Substitutions in a nanobody against a small CPxCG-related zinc finger protein

The target was the small CPxCG-related zinc finger protein from Halobacteriales, possibly a single domain of it: MDCATCGGDTLLVSAPDLGAYLPGEPETVSVCRSCLSVAPAETEPTDDRTAVAALSTGLPDDPDTALALALFVTLCESLALYRSEIEVLVERIERAGVDPLSALDYLQEDPALDLALDVERRRHQLVQLLD

The starting nanobody, numbered sequentially along its chain, was: QVQLQESGGGLEQPGGSLRLSCATSGVTFGFYLVGWYRQAPGKQRELVATFLEPFGIEYADFVEGRFTISRDNAKNTVYLQMNGLRPEDTAVYYCHAISETSSGLDVDEYWGQGTQVTVSS

Here is the predicted structure of the unmutated complex.
């Protein structure tokens, strides 16, 4: 299935615990292999969640944390709108031992990825938000 | 200053069609959300259809595939094509938008003045 954001190939994975952050509370999400965009999916999952963690060495090995980080990147495209969801995701990611701003910096420079997010602008906003 | 101007409302027969337009101006950072709400007399305002970045388009359940939201970015205009109109679609239809503030950490919400849609019984 093609990514609506960049046209890249997507993984279809089970992520019922992310439903509260997405329109329609989906049980399956797509994750773009190229830009990490997460979106609701209406089809059955076709990929193991460990495949998300494998998209970049900058992603945590734990699939749940890797998915949370991918969703964090996605929501930051509309940061002010999803401010409270982003704050909850950041807390979750930090509890798993990951600094989300450091991870974002690494993901921006990973040649395997091509993020849609304007990382430099959003990083400034995130520093202010998370103080 | 952001402005939203609706047009295209009117009187229609059941099963008929109308196309609503919302001309937008004055936005600096683009909209996170732009779309349509409606309010029938004595009822609360309710979502009809909206663009919602980054996820795309959301429709209310009652739309049931009858309405289509679209946009023309060159004209800064959002449309609602309404087909298969029913008497219960009678309402004032409002253009609605959310953008970020200049700080980038909060949102501003905007409403148009509304356009009346009336579907005869």
């Amino acid at each position: 299935m093609d990514c609506a954001t960049c046209g890249g190939d997507t993984l279809l994975v089970s992520a019922p615990d992310l439903g509260a952050y997405l329109p329609g509370e989906p049980e399956t999400v797509s994750v773009c292999r190229s830009c990490l965009s997460v979106a609701p999916a209406e089809t059955e999952p076709t990929d193991d969640r460990t495949a998300v963690a494998a998209l970049s060495t900058g992603l945590p090995d734990d699939p749940d944390t890797a998915l949370a980080l991918a969703l964090f990147v996605t929501l930051c495209e509309s940061l002010a709108l999803y401010r409270s969801e982003i704050e909850v995701l950041v807390e979750r990611i930090e509890r798993a031992g990951v600094d989300p701003l450091s991870a974002l910096d690494y993901l921006q420079e990973d040649p395997a990825l091509d993020l849609a997010l304007d990382v430099e602008r959003r990083r400034h906003q995130l520093v202010q938000l998370l103080d | 200053q952001v402005q939203l101007q609706e047009s295209g409302g009117g009187l229609e027969q059941p099963g008929g069609s109308l196309r609503l337009s919302c001309a937008t101006s004055g936005v600096t950072f683009g909209f996170y959300l732009v779309g349509w709400y409606r309010q029938a007399p004595g009822k609360q305002r309710e979502l009809v259809a909206t663009f919602l970045e980054p996820f795309g388009i959301e429709y209310a359940d009652f739309v049931e595939g009858r309405f289509t939201i679209s946009r023309d970015n060159a004209k800064n205009t959002v449309y609602l094509q309404m087909n298969g109109l029913r008497p219960e679609d009678t309402a004032v239809y409002y253009c609605h938008a959310i953008s970020e503030t200049s700080s980038g950490l909060d949102v501003d919400e905007y409403w148009g003045q509304g356009t009346q849609v009336t579907v005869s019984s």

Every structure and binding outcome here came from computation, and none was measured at the bench.

Step 1. The binder carrying Pro54 to Ile and Glu58 to Val, both in CDR2, was predicted to outperform the starting design. Pro54 had only grazed the target, whereas Ile54 settled against target Thr74, Leu75, Glu77 and Tyr82. Val58 rested on target Pro23, which the glutamate had hardly reached. Nearby, binder Leu33 gained contact with target Leu81 and binder Phe55 with target Thr74, while binder Glu53 traded its backbone hydrogen bond to target Ser78 for a side-chain one. Both new residues plausibly suited this largely nonpolar surface, though I could not divide the credit. This design became the current lead.

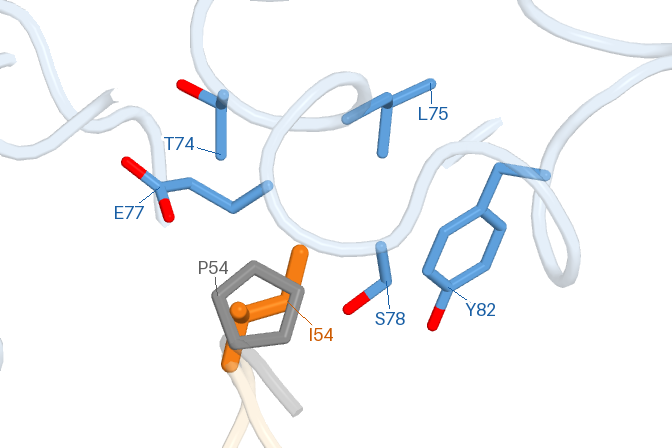
Pro54 to Ile beside target Thr74, Leu75, Glu77, Ser78 and Tyr82, with the old side chain gray, the new one orange and target residues blue. Each close-up shows one of several predicted models, with close polar atoms joined by dashes; the text follows the consensus of the predictions, so the two can differ.

Step 2. Asp106 to Tyr, in CDR3, was probably a neutral change for predicted binding. The aspartate had formed a salt bridge with target Arg83, and the tyrosine instead hydrogen-bonded to that arginine and lay against it. The new contacts seemed to compensate for the lost charge pair. The substitution was not kept.

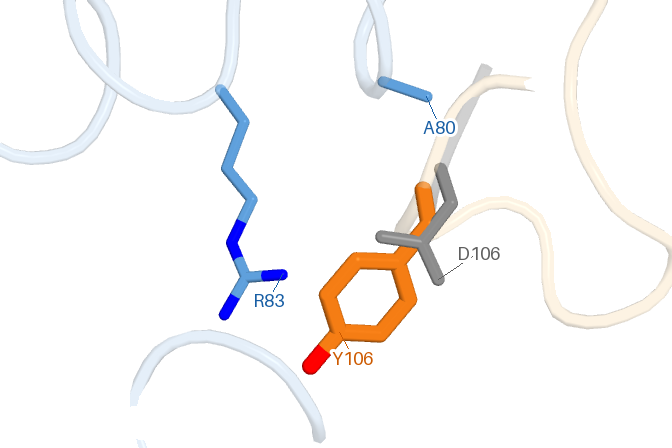
Asp106 to Tyr with target Ala80 and Arg83.

Step 3. My read on Tyr32 to Asp, in CDR1, was a large gain in predicted affinity. The tyrosine had leaned on target Ser78, Ala80 and Leu81. The aspartate still touched Leu81 and made a hydrogen bond to Ser78, while binder Glu53 lost its own bond to that serine. Binder Glu100 also came into contact with target Ala80. I inferred that a short hydrogen-bond acceptor fitted here better than a bulky ring, perhaps leaving room for CDR3. This became the current lead.

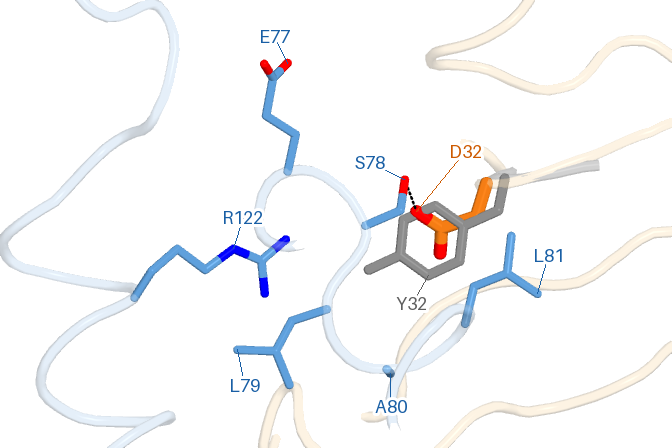
Tyr32 to Asp among target Glu77, Ser78, Leu79, Ala80, Leu81 and Arg122.

Step 4. With Asp32 to Val and, in CDR3, Leu105 to Thr, the binder was expected to underperform the current lead. Valine kept the contact with target Leu81 but could not hydrogen-bond to Ser78, which returned to binder Glu53. Thr105 preserved the backbone bond to target Arg83 and the contact with Gln125, and it met Leu79, but it fell short of Gln128, which the leucine had reached. Either loss could have mattered, and both substitutions were dropped.

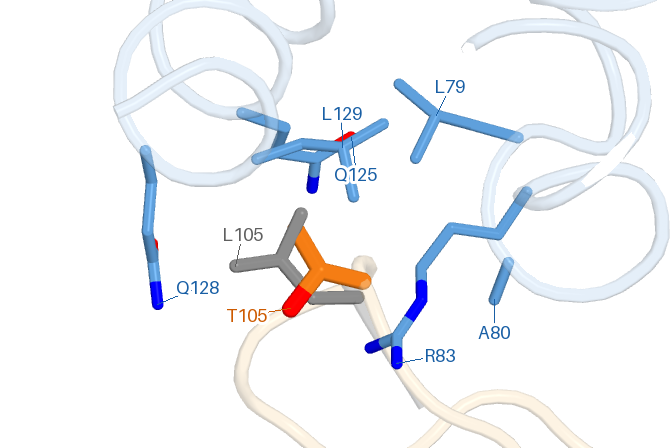
Leu105 to Thr near target Leu79, Ala80, Arg83, Gln125, Gln128 and Leu129.

Step 5. Leu105 to Ser made for a much worse binder in the prediction. Serine merely brushed target Ala80 and Arg83. The packing against target Gln125 and Gln128 disappeared, as did the backbone bond to Arg83. Since any residue here has a backbone, I inferred that the leucine side chain had helped hold the loop in position to make that bond.

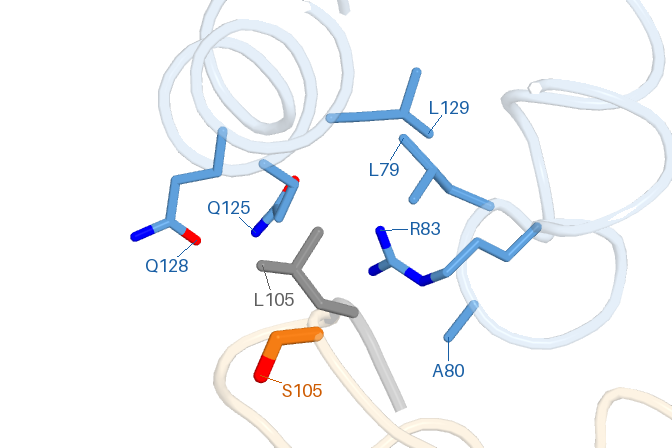
Leu105 to Ser near target Leu79, Ala80, Arg83, Gln125, Gln128 and Leu129.

Step 6. I read Val58 to Ala together with Glu100 to His as a probable loss in modelled affinity. In the current lead, Val58 only skimmed target Pro23, and alanine did the same. Glu100, however, had formed salt bridges with target Arg121 and Arg122, and histidine gave these up, keeping just a faint touch on Ala80. Binder Ile54 gained contact with target Ser78 as binder Asp32 lost its bond there. The missing negative charge was the likelier cause, although it was not tested alone.

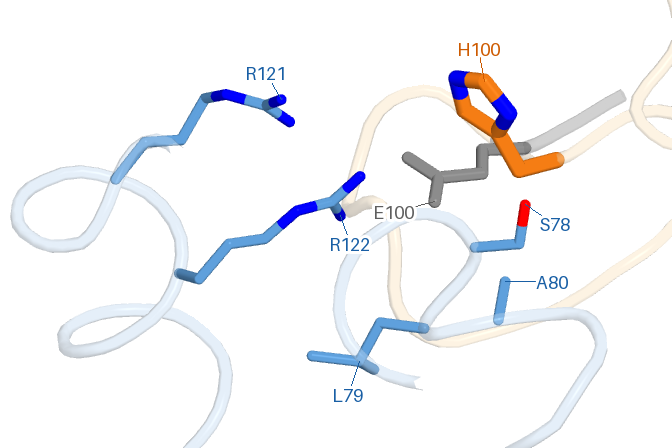
Glu100 to His with target Ser78, Leu79, Ala80, Arg121 and Arg122.

Step 7. The binder carrying Leu52 to Gly, in CDR2, was predicted to fall behind the current lead. The leucine had been in light contact with target Pro23 and Tyr82, and glycine made no lasting contact. Binder Ile54 picked up target Ser78, while binder Asp32 came away from target Leu81. The leucine may have supported the surrounding loops, a job that flexible glycine would do poorly.

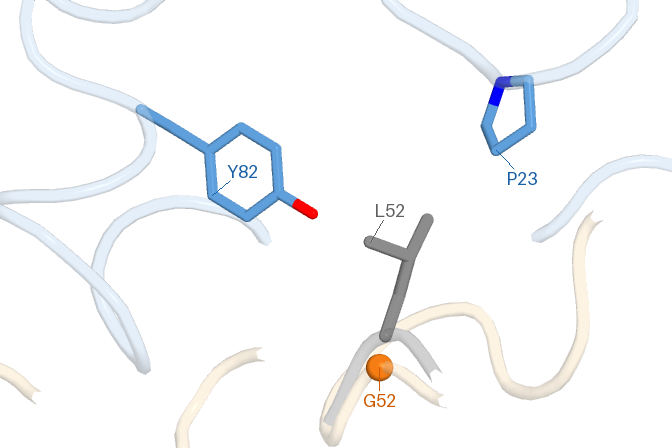
Leu52 to Gly beside target Pro23 and Tyr82.

Step 8. Leu105 to Ser with Asp106 to Glu gave a far weaker binder, by prediction. This time Ser105 kept the backbone bond to target Arg83, but it again lacked the packing against Gln125 and Gln128. Glu106, despite its charge, lost the salt bridge to Arg83 and only grazed Ala80. Binder Asp32 also left target Leu81. Because the serine alone had produced a large drop, I could not tell what the glutamate cost.

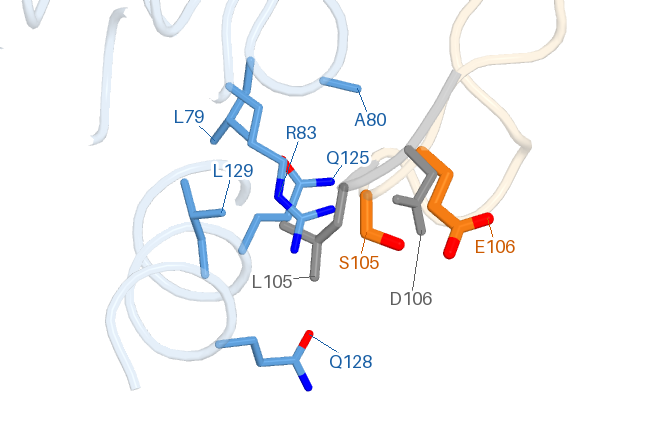
Leu105 to Ser and Asp106 to Glu near target Leu79, Ala80, Arg83, Gln125, Gln128 and Leu129.

Step 9. My read on Phe55 to Asp plus Val107 to Leu was a steep loss in expected affinity. The variant could not be placed on the target with confidence, so its contacts were unknown. In the current lead, Phe55 of CDR2 nestled among target Leu22, Pro23, Pro40, Thr74, Leu75 and Tyr82, while Val107 of CDR3 sat against Ala80. A charge in that hydrophobic pocket was my main suspect, but the larger leucine might also have contributed.

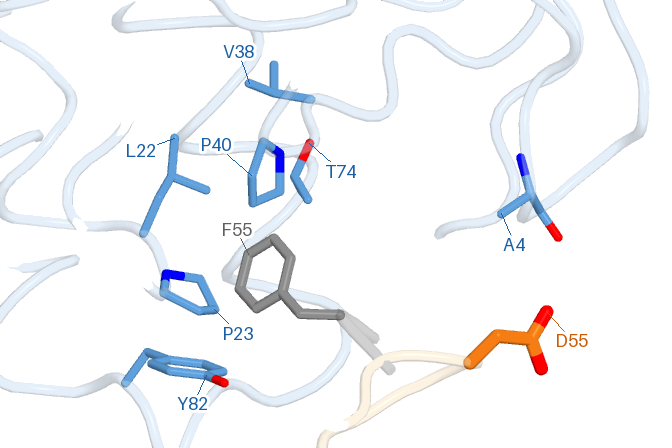
Phe55 to Asp, laid onto the earlier design's pose, with target Ala4, Leu22, Pro23, Val38, Pro40, Thr74 and Tyr82.

Step 10. Carrying Ile54 to Pro and Ser103 to Asp, the binder was computed to bind less well than the current lead. The restored proline made only glancing contacts where isoleucine had fitted against target Thr74, Leu75, Glu77 and Tyr82. Asp103, in CDR3, kept the serine's backbone bond to target Gln125. Elsewhere, binder Glu53 gained a backbone bond to target Tyr82, and target Leu81 lost binder Asp32 but gained binder Val107. As in step 1, the result pointed toward isoleucine at 54 without isolating it.

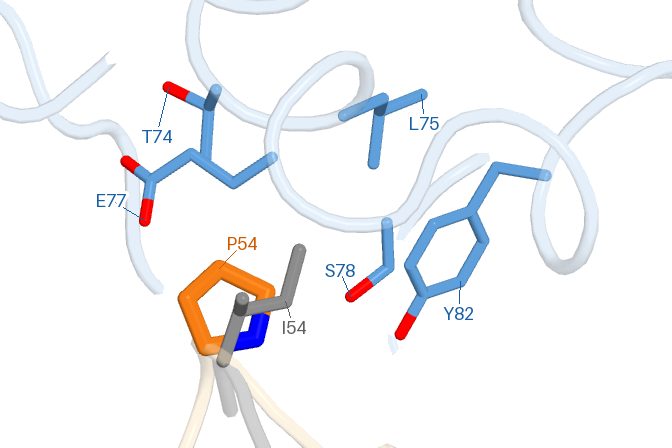
Ile54 to Pro beside target Thr74, Leu75, Glu77, Ser78 and Tyr82.

Step 11. Ser103 to Phe with Leu105 to Arg was probably a much worse binder, going by the prediction. The backbone bonds from these positions to target Gln125 and Arg83 both vanished, and the new side chains scarcely met the target. Binder Asp106 lost its salt bridge, and binder Val107 again replaced Asp32 against target Leu81. Added bulk, or a positive charge near target Arg83, may have displaced the loop.

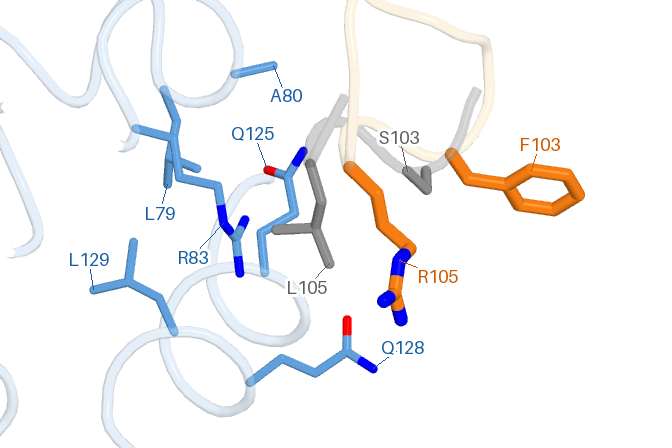
Ser103 to Phe and Leu105 to Arg near target Leu79, Ala80, Arg83, Gln125, Gln128 and Leu129.

Step 12. I read Leu52 to Gln as a large loss in predicted affinity. Glutamine replaced the leucine's light contacts with a hydrogen bond to target Tyr82, yet binder Asp32 parted from target Leu81, as it had with glycine. The contacts did not explain the size of the drop. Taken together, the two variants suggested that position 52 needed a nonpolar side chain.

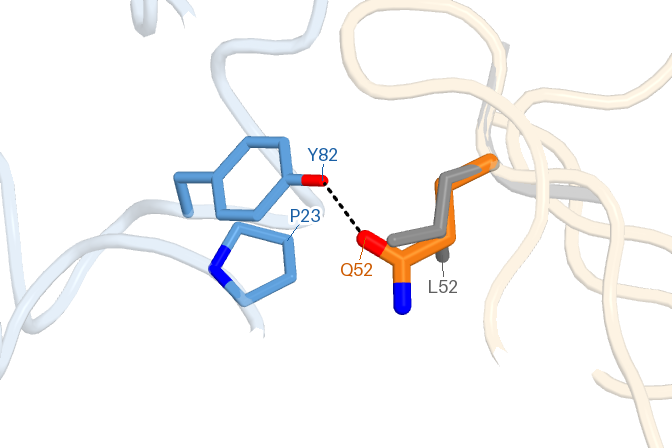
Leu52 to Gln beside target Pro23 and Tyr82.

Step 13. The binder carrying Gly104 to Lys, in CDR3, was predicted to trail the current lead by a wide margin. Glycine had lain lightly against target Leu79, Ala80, Arg122 and Gln125. Lysine packed against Gln125, but neighboring binder Ser103 lost its backbone bond to that residue. A long side chain probably disturbed the turn, and its positive charge may have been unwelcome near target Arg121 and Arg122.

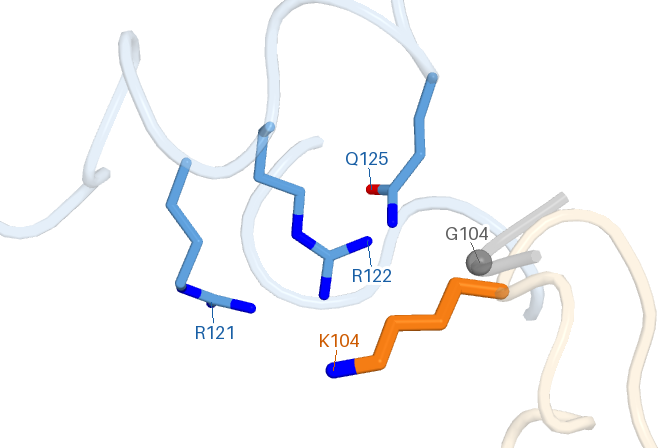
Gly104 to Lys with target Arg121, Arg122 and Gln125.

Step 14. Gly104 to Ser was probably a worse binder, as modelled. Ser104 made its own backbone bond to target Gln125, and binder Leu105 gained contact with target Arg83 and Leu129, but binder Ser103 again lost its bond. Since even a small, neutral side chain carried a cost, I inferred that the turn depended on glycine's compactness or backbone freedom.

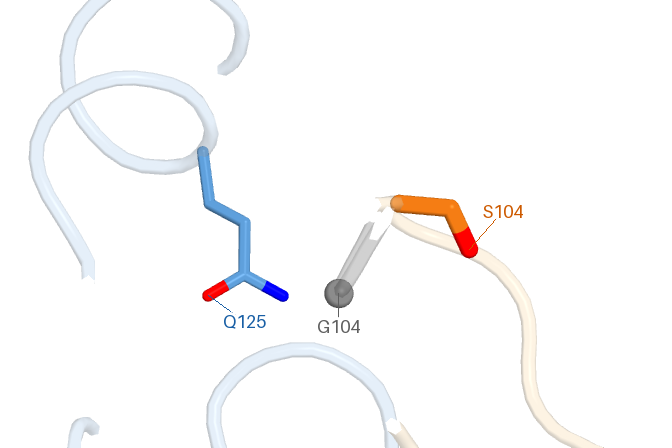
Gly104 to Ser beside target Gln125.

Step 15. My read on Val58 to Leu was no real difference in predicted affinity. The longer leucine lay more fully against target Pro23, but the extra contact brought no evident benefit, perhaps because it was at the edge of the interface. Valine stayed.

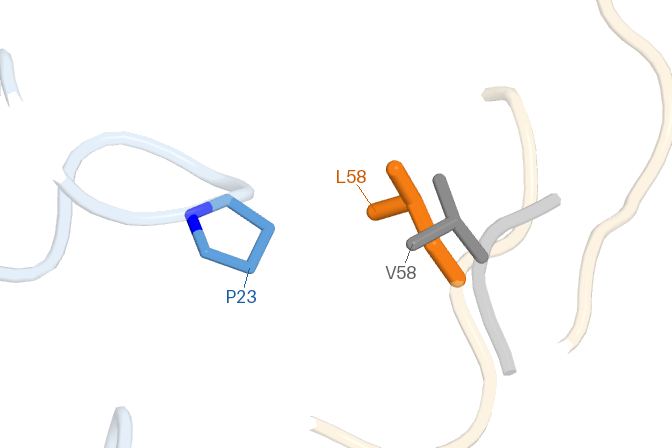
Val58 to Leu beside target Pro23.

Step 16. With Leu33 to Arg and Ser103 to Glu, the binder was expected to underperform the current lead. Leu33, in CDR1, had rested against target Leu81, whereas arginine found no stable partner. Glu103 retained the backbone bond to target Gln125. Losing the leucine-to-leucine contact seemed the simpler explanation, though a cost from the glutamate remained possible.

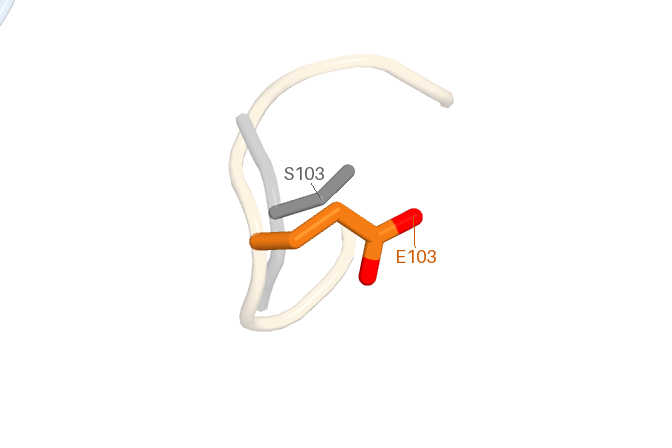
Ser103 to Glu, with no target residue close enough to be drawn.

Step 17. Phe55 to Gln gave a far worse binder in the prediction. Of the pocket that the phenylalanine had filled, glutamine kept only target Pro23, and binder Asp32 lost contact with target Leu81. This substitution isolated position 55, and it supported my inference that the pocket needed a large hydrophobic group.

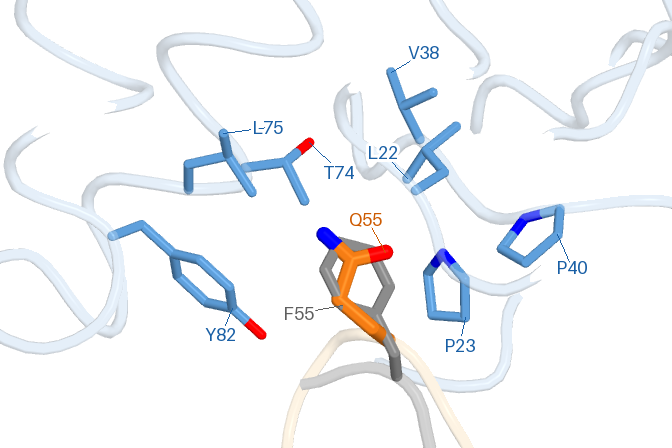
Phe55 to Gln among target Leu22, Pro23, Val38, Pro40, Thr74, Leu75 and Tyr82.

The best design overall was the one from step 3, carrying Tyr32 to Asp, Pro54 to Ile and Glu58 to Val. It was predicted to bind far better than the starting nanobody, with a confidently modelled interface. Its sequence was: QVQLQESGGGLEQPGGSLRLSCATSGVTFGFDLVGWYRQAPGKQRELVATFLEIFGIVYADFVEGRFTISRDNAKNTVYLQMNGLRPEDTAVYYCHAISETSSGLDVDEYWGQGTQVTVSS

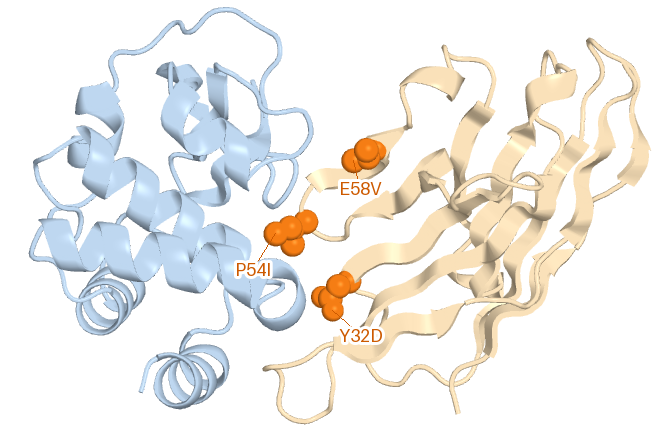
The final complex, with the target pale blue, the binder pale orange and the side chains that differ from the start as orange spheres.

So what did this target want? In CDR2, the predictions favored phenylalanine at 55, filling the pocket between target Leu22, Pro23, Leu75 and Tyr82, with leucine at 52 and probably isoleucine at 54. Valine and leucine served equally at 58. In CDR1, they favored a short hydrogen-bonding aspartate at 32 facing target Ser78. Nonpolar binder Leu33, Ile98 and Val107 covered target Ala80 and Leu81, though none was tested alone.

In CDR3, the predictions favored glycine at 104, leucine at 105 against target Gln125 and Gln128, and probably an acid at 100 for target Arg121 and Arg122. Either aspartate or tyrosine at 106 could partner target Arg83. They argued against polar residues at 52 and 55, against shrinking Leu52 or Leu105, and against adding a side chain at 104. Positive charge in CDR3, facing these arginines, also looked best avoided.